The target was a RidA family protein from Actinomycetes: MRGYVAAMAKPYSDALVAPGPLLFLSGQFPVSSDGEVPGDVAGQTRQVFTNMERLLAGHGADLGDLVKITYYLRHITDLDEFRSALSDCLPRGHRPAGTLVEVSGLVDPRYLVQVEGIASLGER

The starting antibody Fv, numbered sequentially along each chain: VH: QVQLVQSGAEVKKPGASVKVSCKASGYLTIKYIIHWVRQAPGQGLEWMGYIRMILKRSKYNEKFKGKATMTSDTSASTAYMELSSLRSDDTAVYYCARGSESDLSIFAYWGQGTTVTVSS VL: DIVMTQSPSTLSASVGDRVTITCKASQSIDTWVAWYQQKPGKAPKLLISDASTLESGVPSRFSGSGSGTEFTLTISSLQPDDFATYFCQQLLRVPLTFGQGTKLEIK

Folding the sequences together gives this model.
């Protein structure tokens, strides 16, 4: 096996300095406005980021304003599928500080992923 | 009552610049954003970008980066959009718009529009 | 960019008709769509937010529906004041793109 995985940019920065004011986002669930939950982690990841984008947009912000993201996975075996979907959701070259953990449960047994974040609204 | 009052019509020659103003009524808050929207004659609406009035941070539709500059004067409750290096295809009506109190992306309030005509 | 495609481009109808205008998004945007009405020489007016939420002061003959990639604006019984151009707009991410518009004309 080659180390080609190490050549791909990691989806986060080790540290960021960000000016205030800050916008704190409650954890977003993978449920659509219609109450639907996608059946797989890739679909749920896209739905969570759609929900996050909409919440940001209502405050005049976008994904590029995120400076910290925390990812909660129900099953760590979903990690590769999750990372693939995540790479399609984040703006190219934007790498907020990040934490990813496996949890023993989410509030609804259908949920495979939940994401929370912090955005910076100030000039950077 | 929220009102957005824009500056009057402008006639310019190619290569000139123009600065459109949008005076906002009401009390400015840190969440106050003014969007700018273009409508060329007989055409649809095109979002150009916005300015955060107090924070003075702008975000642009990539199409208009380098063409448009959005600024604000908080003491005058006024947003400005300047268009540089005007060309005949910059001829359009330019609107300012403001989001609703609960959602800044929903354009609940619109200025009356400013017609900019670029002709040689 | 998320492309919003409206159909039809022009719609001819009579007072009293039920009309439907559609808007398709190039990718799923859940319910995050607004609809605007614009009369000649006037600024657009917000009618509907979040696909189906009717704005205060807008007549109840206007309604919106849809989710995912397909959205509709319906006027249940067309009135003389309703002849105008209608635009959809996606609210999910910048640039906050509009559909190209649907001109509703008197038949």
């Amino acid at each position: 096996m080659r180390g080609y995985v190490a050549a791909m940019a990691k989806p986060y920065s080790d540290a960021l300095v960000a000016p205030g004011p800050l916008l704190f986002l409650s954890g977003q669930f993978p449920v659509s406005s219609d109450g639907e939950v996608p059946g797989d982690v890739a679909g749920q990841t896209r739905q969570v980021f759609t929900n996050m984008e909409r919440l940001l947009a209502g405050h005049g912000a976008d994904l590029g304003d995120l400076v910290k993201i925390t990812y909660y996975l129900r099953h760590i075996t979903d990690l590769d599928e999750f990372r693939s979907a995540l790479s399609d959701c984040l703006p190219r070259g934007h790498r907020p500080a990040g934490t990813l953990v496996e949890v023993s449960g989410l509030v609804d047994p259908r949920y495979l992923v939940q994401v929370e974040g912090i955005a910076s609204l100030g000039e950077r | 009552q929220v009102q957005l009052v824009q500056s009057g019509a402008e006639v310019k020659k190619p290569g000139a610049s123009v600065k459109v103003s949008c005076k906002a009524s009401g009390y400015l808050t840190i969440k106050y954003i003014i969007h700018w929207v273009r409508q060329a004659p007989g055409q649809g609406l095109e979002w150009m970008g916005y300015i955060r009035m107090i924070l003075k941070r702008s975000k642009y539709n990539e199409k208009f980066k380098g063409k448009a500059t959005m600024t604000s004067d908080t003491s005058a409750s006024t947003a400005y959009m300047e268009l540089s290096s005007l060309r005949s295809d910059d001829t359009a009506v330019y609107y300012c718009a403001r989001g609703s109190e609960s959602d800044l992306s929903i354009f609940a309030y619109w200025g009356q529009g400013t017609t900019v005509t670029v002709s040689s | 960019d998320i492309v919003m495609t409206q159909s039809p481009s022009t719609l001819s109808a009579s007072v009293g008709d039920r009309v439907t205008i559609t808007c398709k998004a190039s990718q799923s945007i859940d319910t995050w769509v607004a609809w605007y009405q614009q009369k000649p020489g006037k600024a657009p007016k917000l009618l509907i937010s979040d696909a189906s939420t009717l704005e205060s002061g807008v007549p109840s003959r206007f309604s919106g529906s849809g989710s995912g990639t397909e959205f509709t604006l319906t006027i249940s019984s067309l009135q003389p004041d309703d002849f105008a151009t209608y635009f959809c707009q996606q609210l999910l991410r910048v640039p906050l793109t509009f559909g190209q518009g649907t001109k509703l004309e008197i038949k």

Every structure and binding effect described here was predicted by computation rather than measured.

## Trial 1: VL D30N

VL D30N was predicted to weaken binding greatly. In the starting design, this CDR-L1 aspartate hydrogen-bonded to target Q47 and to both the side chain and backbone of target S33. The variant could not be placed reliably on the target. Asparagine is nearly the same shape but neutral, so the charge may have mattered.

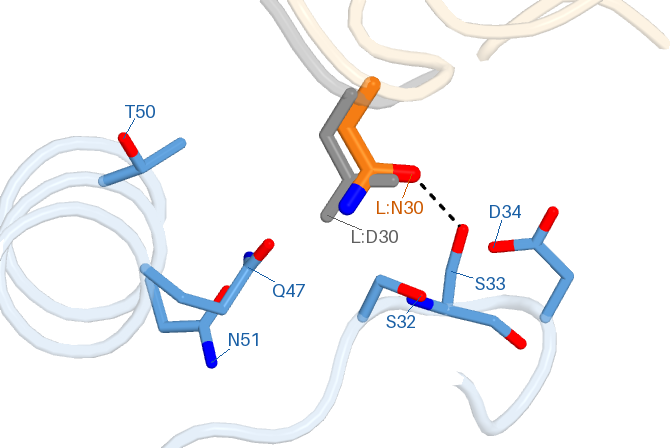
VL D30N near target S33 and Q47, with the old side chain gray, the new one orange and target residues blue. The close-ups each come from a single predicted structure, whose polar contacts are dashed; the discussion ignores those that don't recur across predictions.

## Trial 2: VH D103N

The predicted effect of VH D103N, in CDR-H3, was negative. The aspartate had formed a salt bridge with target R54, whereas asparagine only grazed target A57 and G58. VH S105 also lost its hydrogen bond to R54, turning to the A57 backbone. The acid probably helped hold this loop against the arginine.

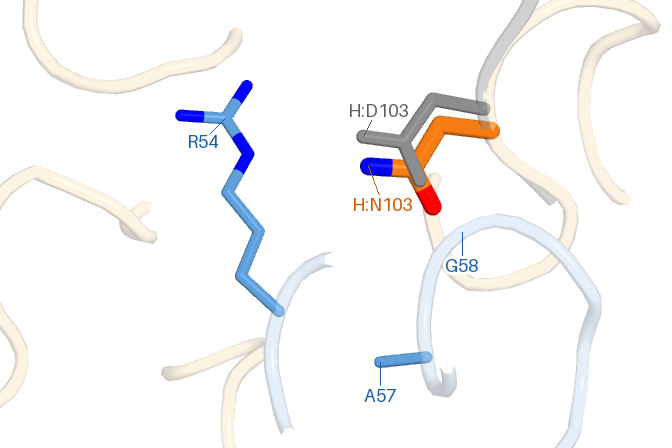
VH D103N beside target R54, A57 and G58.

## Trial 3: VH R52E, L104K, S105Y and VL W32D

With VH R52E, L104K and S105Y plus VL W32D, the modelled interface deteriorated sharply. VH R52 and L104 had gripped the target backbone from G58 to G60, while VH S105 and VL W32 engaged target R54. No dependable model of the new complex emerged, so blame could not be divided among the charge reversal, added charges and extra bulk.

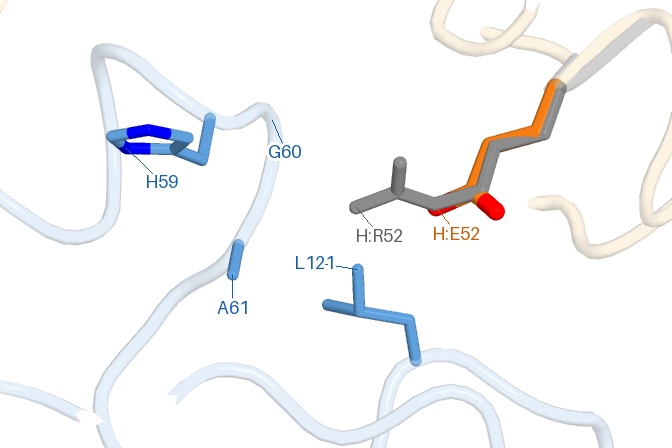
VH R52E, overlaid on the earlier pose, near target H59, G60 and L121.

## Trial 4: VL D50N

VL D50N was predicted to strengthen binding, and the variant became the current lead. In CDR-L2, a salt bridge to target R54 gave way to a hydrogen bond. Since VH D103 already paired with that arginine, a neutral partner here may have been cheaper to shield from water than another acid.

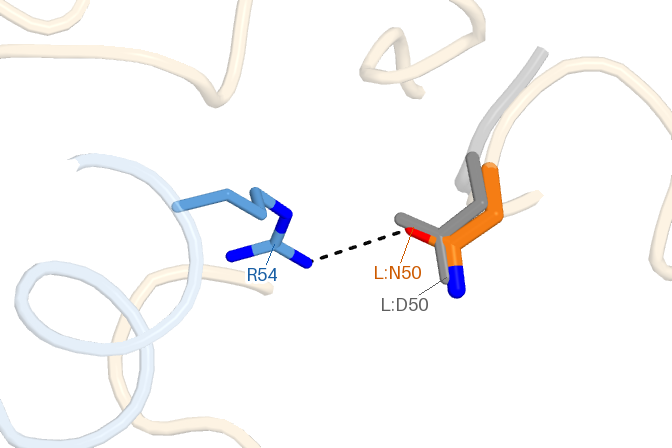
VL D50N next to target R54.

## Trial 5: VL D30E

VL D30E was predicted to be harmless, but offered no clear gain and was not kept. Glutamate preserved the charge and the hydrogen bonds to target S33 and Q47. Elsewhere, VL W32 gained contact with S33, while the hydrogen bonds from VL N50 to target R54 and VL S67 to target D34 disappeared. Extra length seemed easier to tolerate here than lost charge.

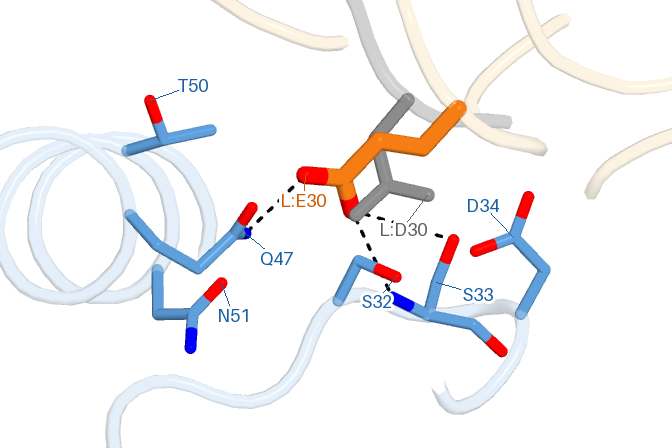
VL D30E among target S32, S33 and Q47.

## Trial 6: VH I33H and Y50L

Together, VH I33H and Y50L were computed to be unfavorable. Both original residues had rested against target G60. The CDR-H1 histidine touched target H59 instead, and the CDR-H2 leucine stayed on G60 without tyrosine's hydrogen bond to its backbone. VH R57 also lost its salt bridge to target D65, suggesting that the disturbance spread along CDR-H2.

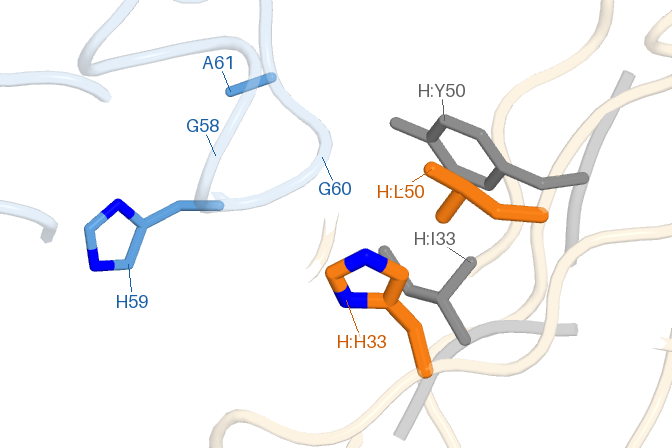
VH I33H and Y50L by target H59 and G60.

## Trial 7: VH R52S, R57K, L104I and VL L91I

Combining VH R52S, R57K and L104I with VL L91I had a strongly negative predicted effect. Serine lost VH R52's hold on target H59, G60 and L121. Lysine kept the salt bridge to target D65 but bonded to the backbone at G60 instead of S120 through G122. VH I104 lacked leucine's main-chain hydrogen bond with target G58.

New hydrogen bonds, including one from the VL I91 backbone to target R54, apparently did not compensate for the lost grip.

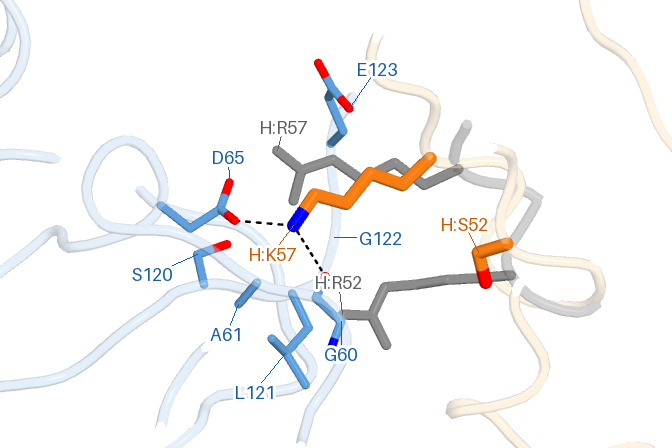
VH R57K and R52S with target G60, D65 and S120 through E123.

## Trial 8: VH D103Q, L104R and VL L91D, L92W

VH D103Q and L104R, together with VL L91D and L92W, were predicted to be very harmful. They removed the acid paired with target R54 and replaced leucines lying against target G58 and H59 (VH L104) and T50, E53 and R54 (VL L92). VL L91 had made little contact. The variant's placement was too uncertain to show which mutation mattered most.

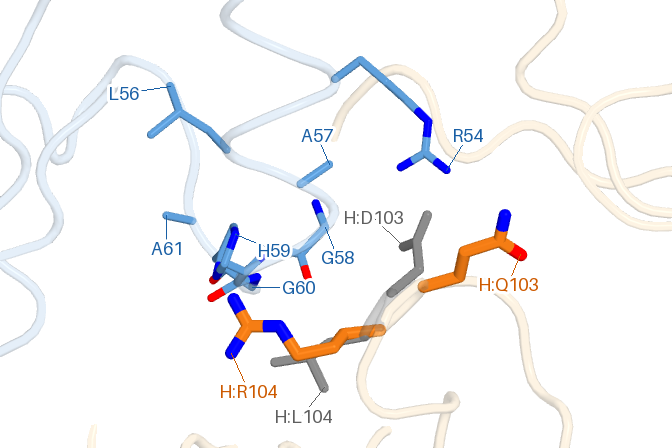
VH L104R and D103Q, superimposed on the earlier pose, near target R54, G58 and H59.

## Trial 9: VH I33N and VL L91E

The modelled interface deteriorated with VH I33N and VL L91E. The asparagine hydrogen-bonded to the target G60 backbone, and the glutamate's backbone bonded to target R54. VH R52 gained a salt bridge to target D65 but lost its bond to H59, and the packing around G60 fell away. The added polar contacts seem to have been a poor trade for that close fit.

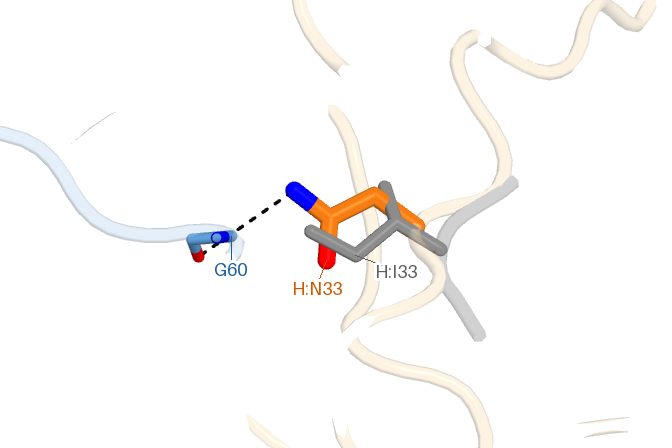
VH I33N at target G60, with the old binder laid onto the new pose.

## Trial 10: VH Y50F and VL T31I

VH Y50F and VL T31I were computed to be favorable, and both joined VL D50N in the current lead. Each removed a hydroxyl and its hydrogen bond while preserving packing, phenylalanine on target G60 and isoleucine on target S33. VL D30 also lost its contacts with target S32 and Q47. Perhaps the hydroxyls had not repaid the cost of leaving water, though neither mutation was tested alone.

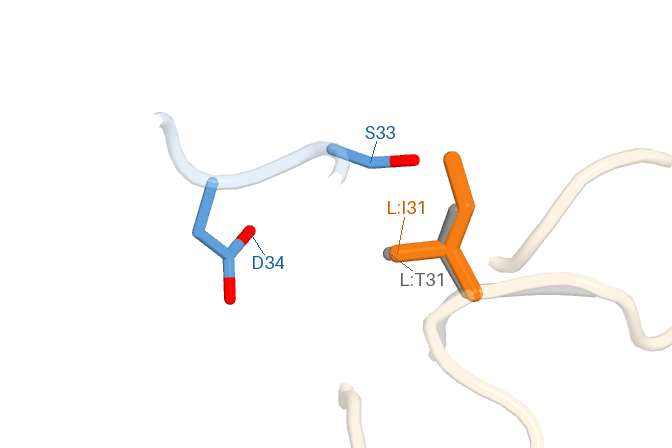
VL T31I beside target S33 and D34.

## Trial 11: VH S105A and VL D30E, L91Y, V94L

VH S105A with VL D30E, L91Y and V94L was predicted to strengthen binding, and all four entered the current lead. In CDR-L3, glancing contacts became firmer: VL Y91 lay against target R54 and hydrogen-bonded to it through its own backbone, while VL L94 reached target A61. VL L92 gained a main-chain hydrogen bond with R54, and VL E30 restored contact with target S32 and Q47.

Alanine gave up the serine's hydrogen bond to R54, and VL N50 lost its own. A closer CDR-L3 fit plausibly outweighed these losses, but no single mutation could be credited.

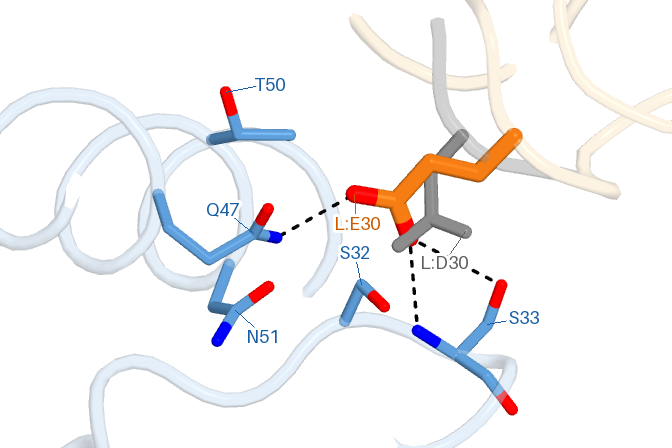
VL D30E facing target S32, S33 and Q47.

## Trial 12: VH F50Q, L55T and VL L92Y, L94M

The predicted effect of VH F50Q and L55T with VL L92Y and L94M was negative. Glutamine traded packing on target G60 for a hydrogen bond to its backbone. Threonine bonded to the target L121 backbone and touched G122, giving up leucine's nonpolar contact with P21 and L121. Tyrosine kept target T50 but lost R54, and methionine only brushed target A61. Lost packing was the common thread and a likely cause.

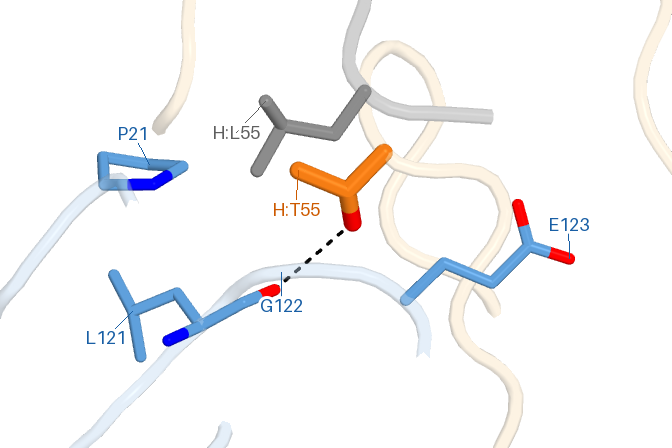
VH L55T near target P21, L121 and G122.

## Trial 13: VL E30Y

On its own, VL E30Y was predicted to weaken binding. Tyrosine lay against target S32, Q47 and T50 and still hydrogen-bonded to Q47, but glutamate's bonds to target S33 were gone. As in the first trial, the position appeared to prefer a carboxylate, which can accept hydrogen bonds from both a serine hydroxyl and a backbone amide.

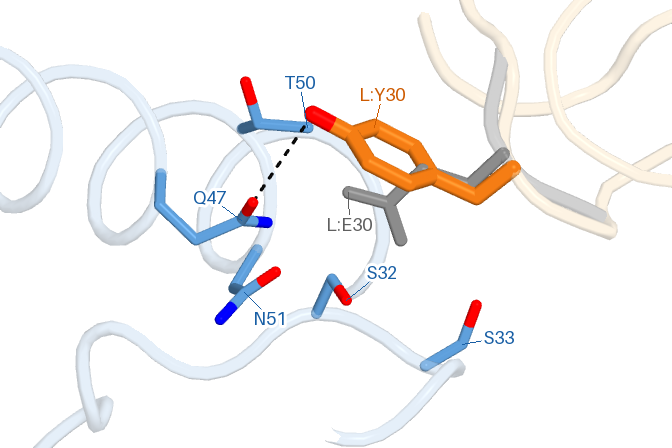
VL E30Y among target S32, S33, Q47 and T50.

## Trial 14: VH F50W, L104N and VL E30Y, L92A

VH F50W and L104N plus VL E30Y and L92A were computed to be highly unfavorable. The set repeated the loss of the CDR-L1 acid, enlarged the ring at target G60, and removed leucines covering target G58, H59, T50 and R54. Less nonpolar contact may have contributed, but there was no trustworthy structure to confirm it.

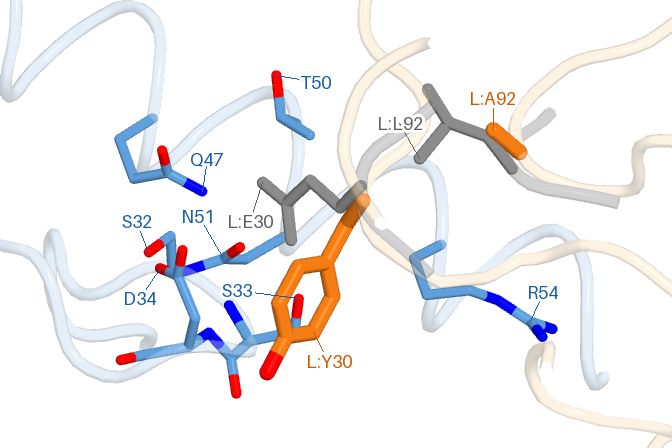
VL E30Y and L92A, overlaid on the earlier pose, near target S33, Q47, T50 and R54.

## What the predictions favor

The best design came from trial 11 and was predicted to bind far better than the start. It carried VH Y50F and S105A with VL D30E, T31I, D50N, L91Y and V94L: VH: QVQLVQSGAEVKKPGASVKVSCKASGYLTIKYIIHWVRQAPGQGLEWMGFIRMILKRSKYNEKFKGKATMTSDTSASTAYMELSSLRSDDTAVYYCARGSESDLAIFAYWGQGTTVTVSS VL: DIVMTQSPSTLSASVGDRVTITCKASQSIEIWVAWYQQKPGKAPKLLISNASTLESGVPSRFSGSGSGTEFTLTISSLQPDDFATYFCQQYLRLPLTFGQGTKLEIK

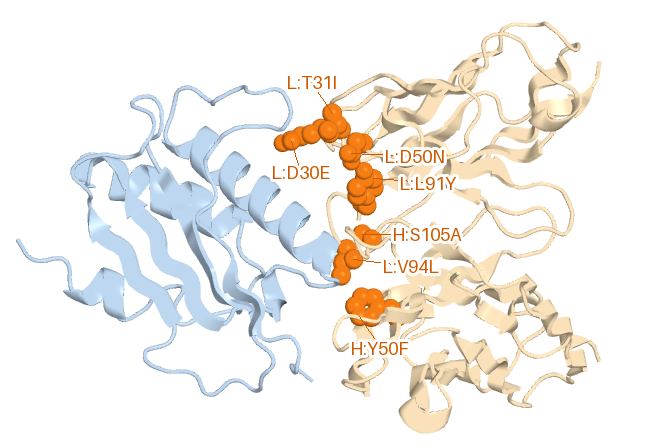
The final complex, with the target pale blue, the binder pale orange and side chains that differ from the start as orange spheres.

The predictions favored surrounding target R54 with an acid at VH 103 and large aromatic or aliphatic side chains, namely VL W32, Y91 and L92. Nearby, VL 50 did better as a neutral amide. At target S33 and Q47, either acid suited VL 30, with isoleucine alongside in the best design.

Along target G58 to G60, that design used VH R52 and L104 for backbone hydrogen bonds and VH F50 for packing. Leucines at VH 55 and VL 94 covered target P21 and L121, and A61, respectively. Salt bridges from VH K59 to target D62 and D65, and from VL R93 to target E53, were also present, though never tested by mutation.

The clearest thing to avoid was removing the charge at VL 30 or VH 103. Combined mutations also argued, less directly, against replacing VH R52, VH L104 or VL L92, and against trading snug nonpolar contact for extra hydrogen bonds.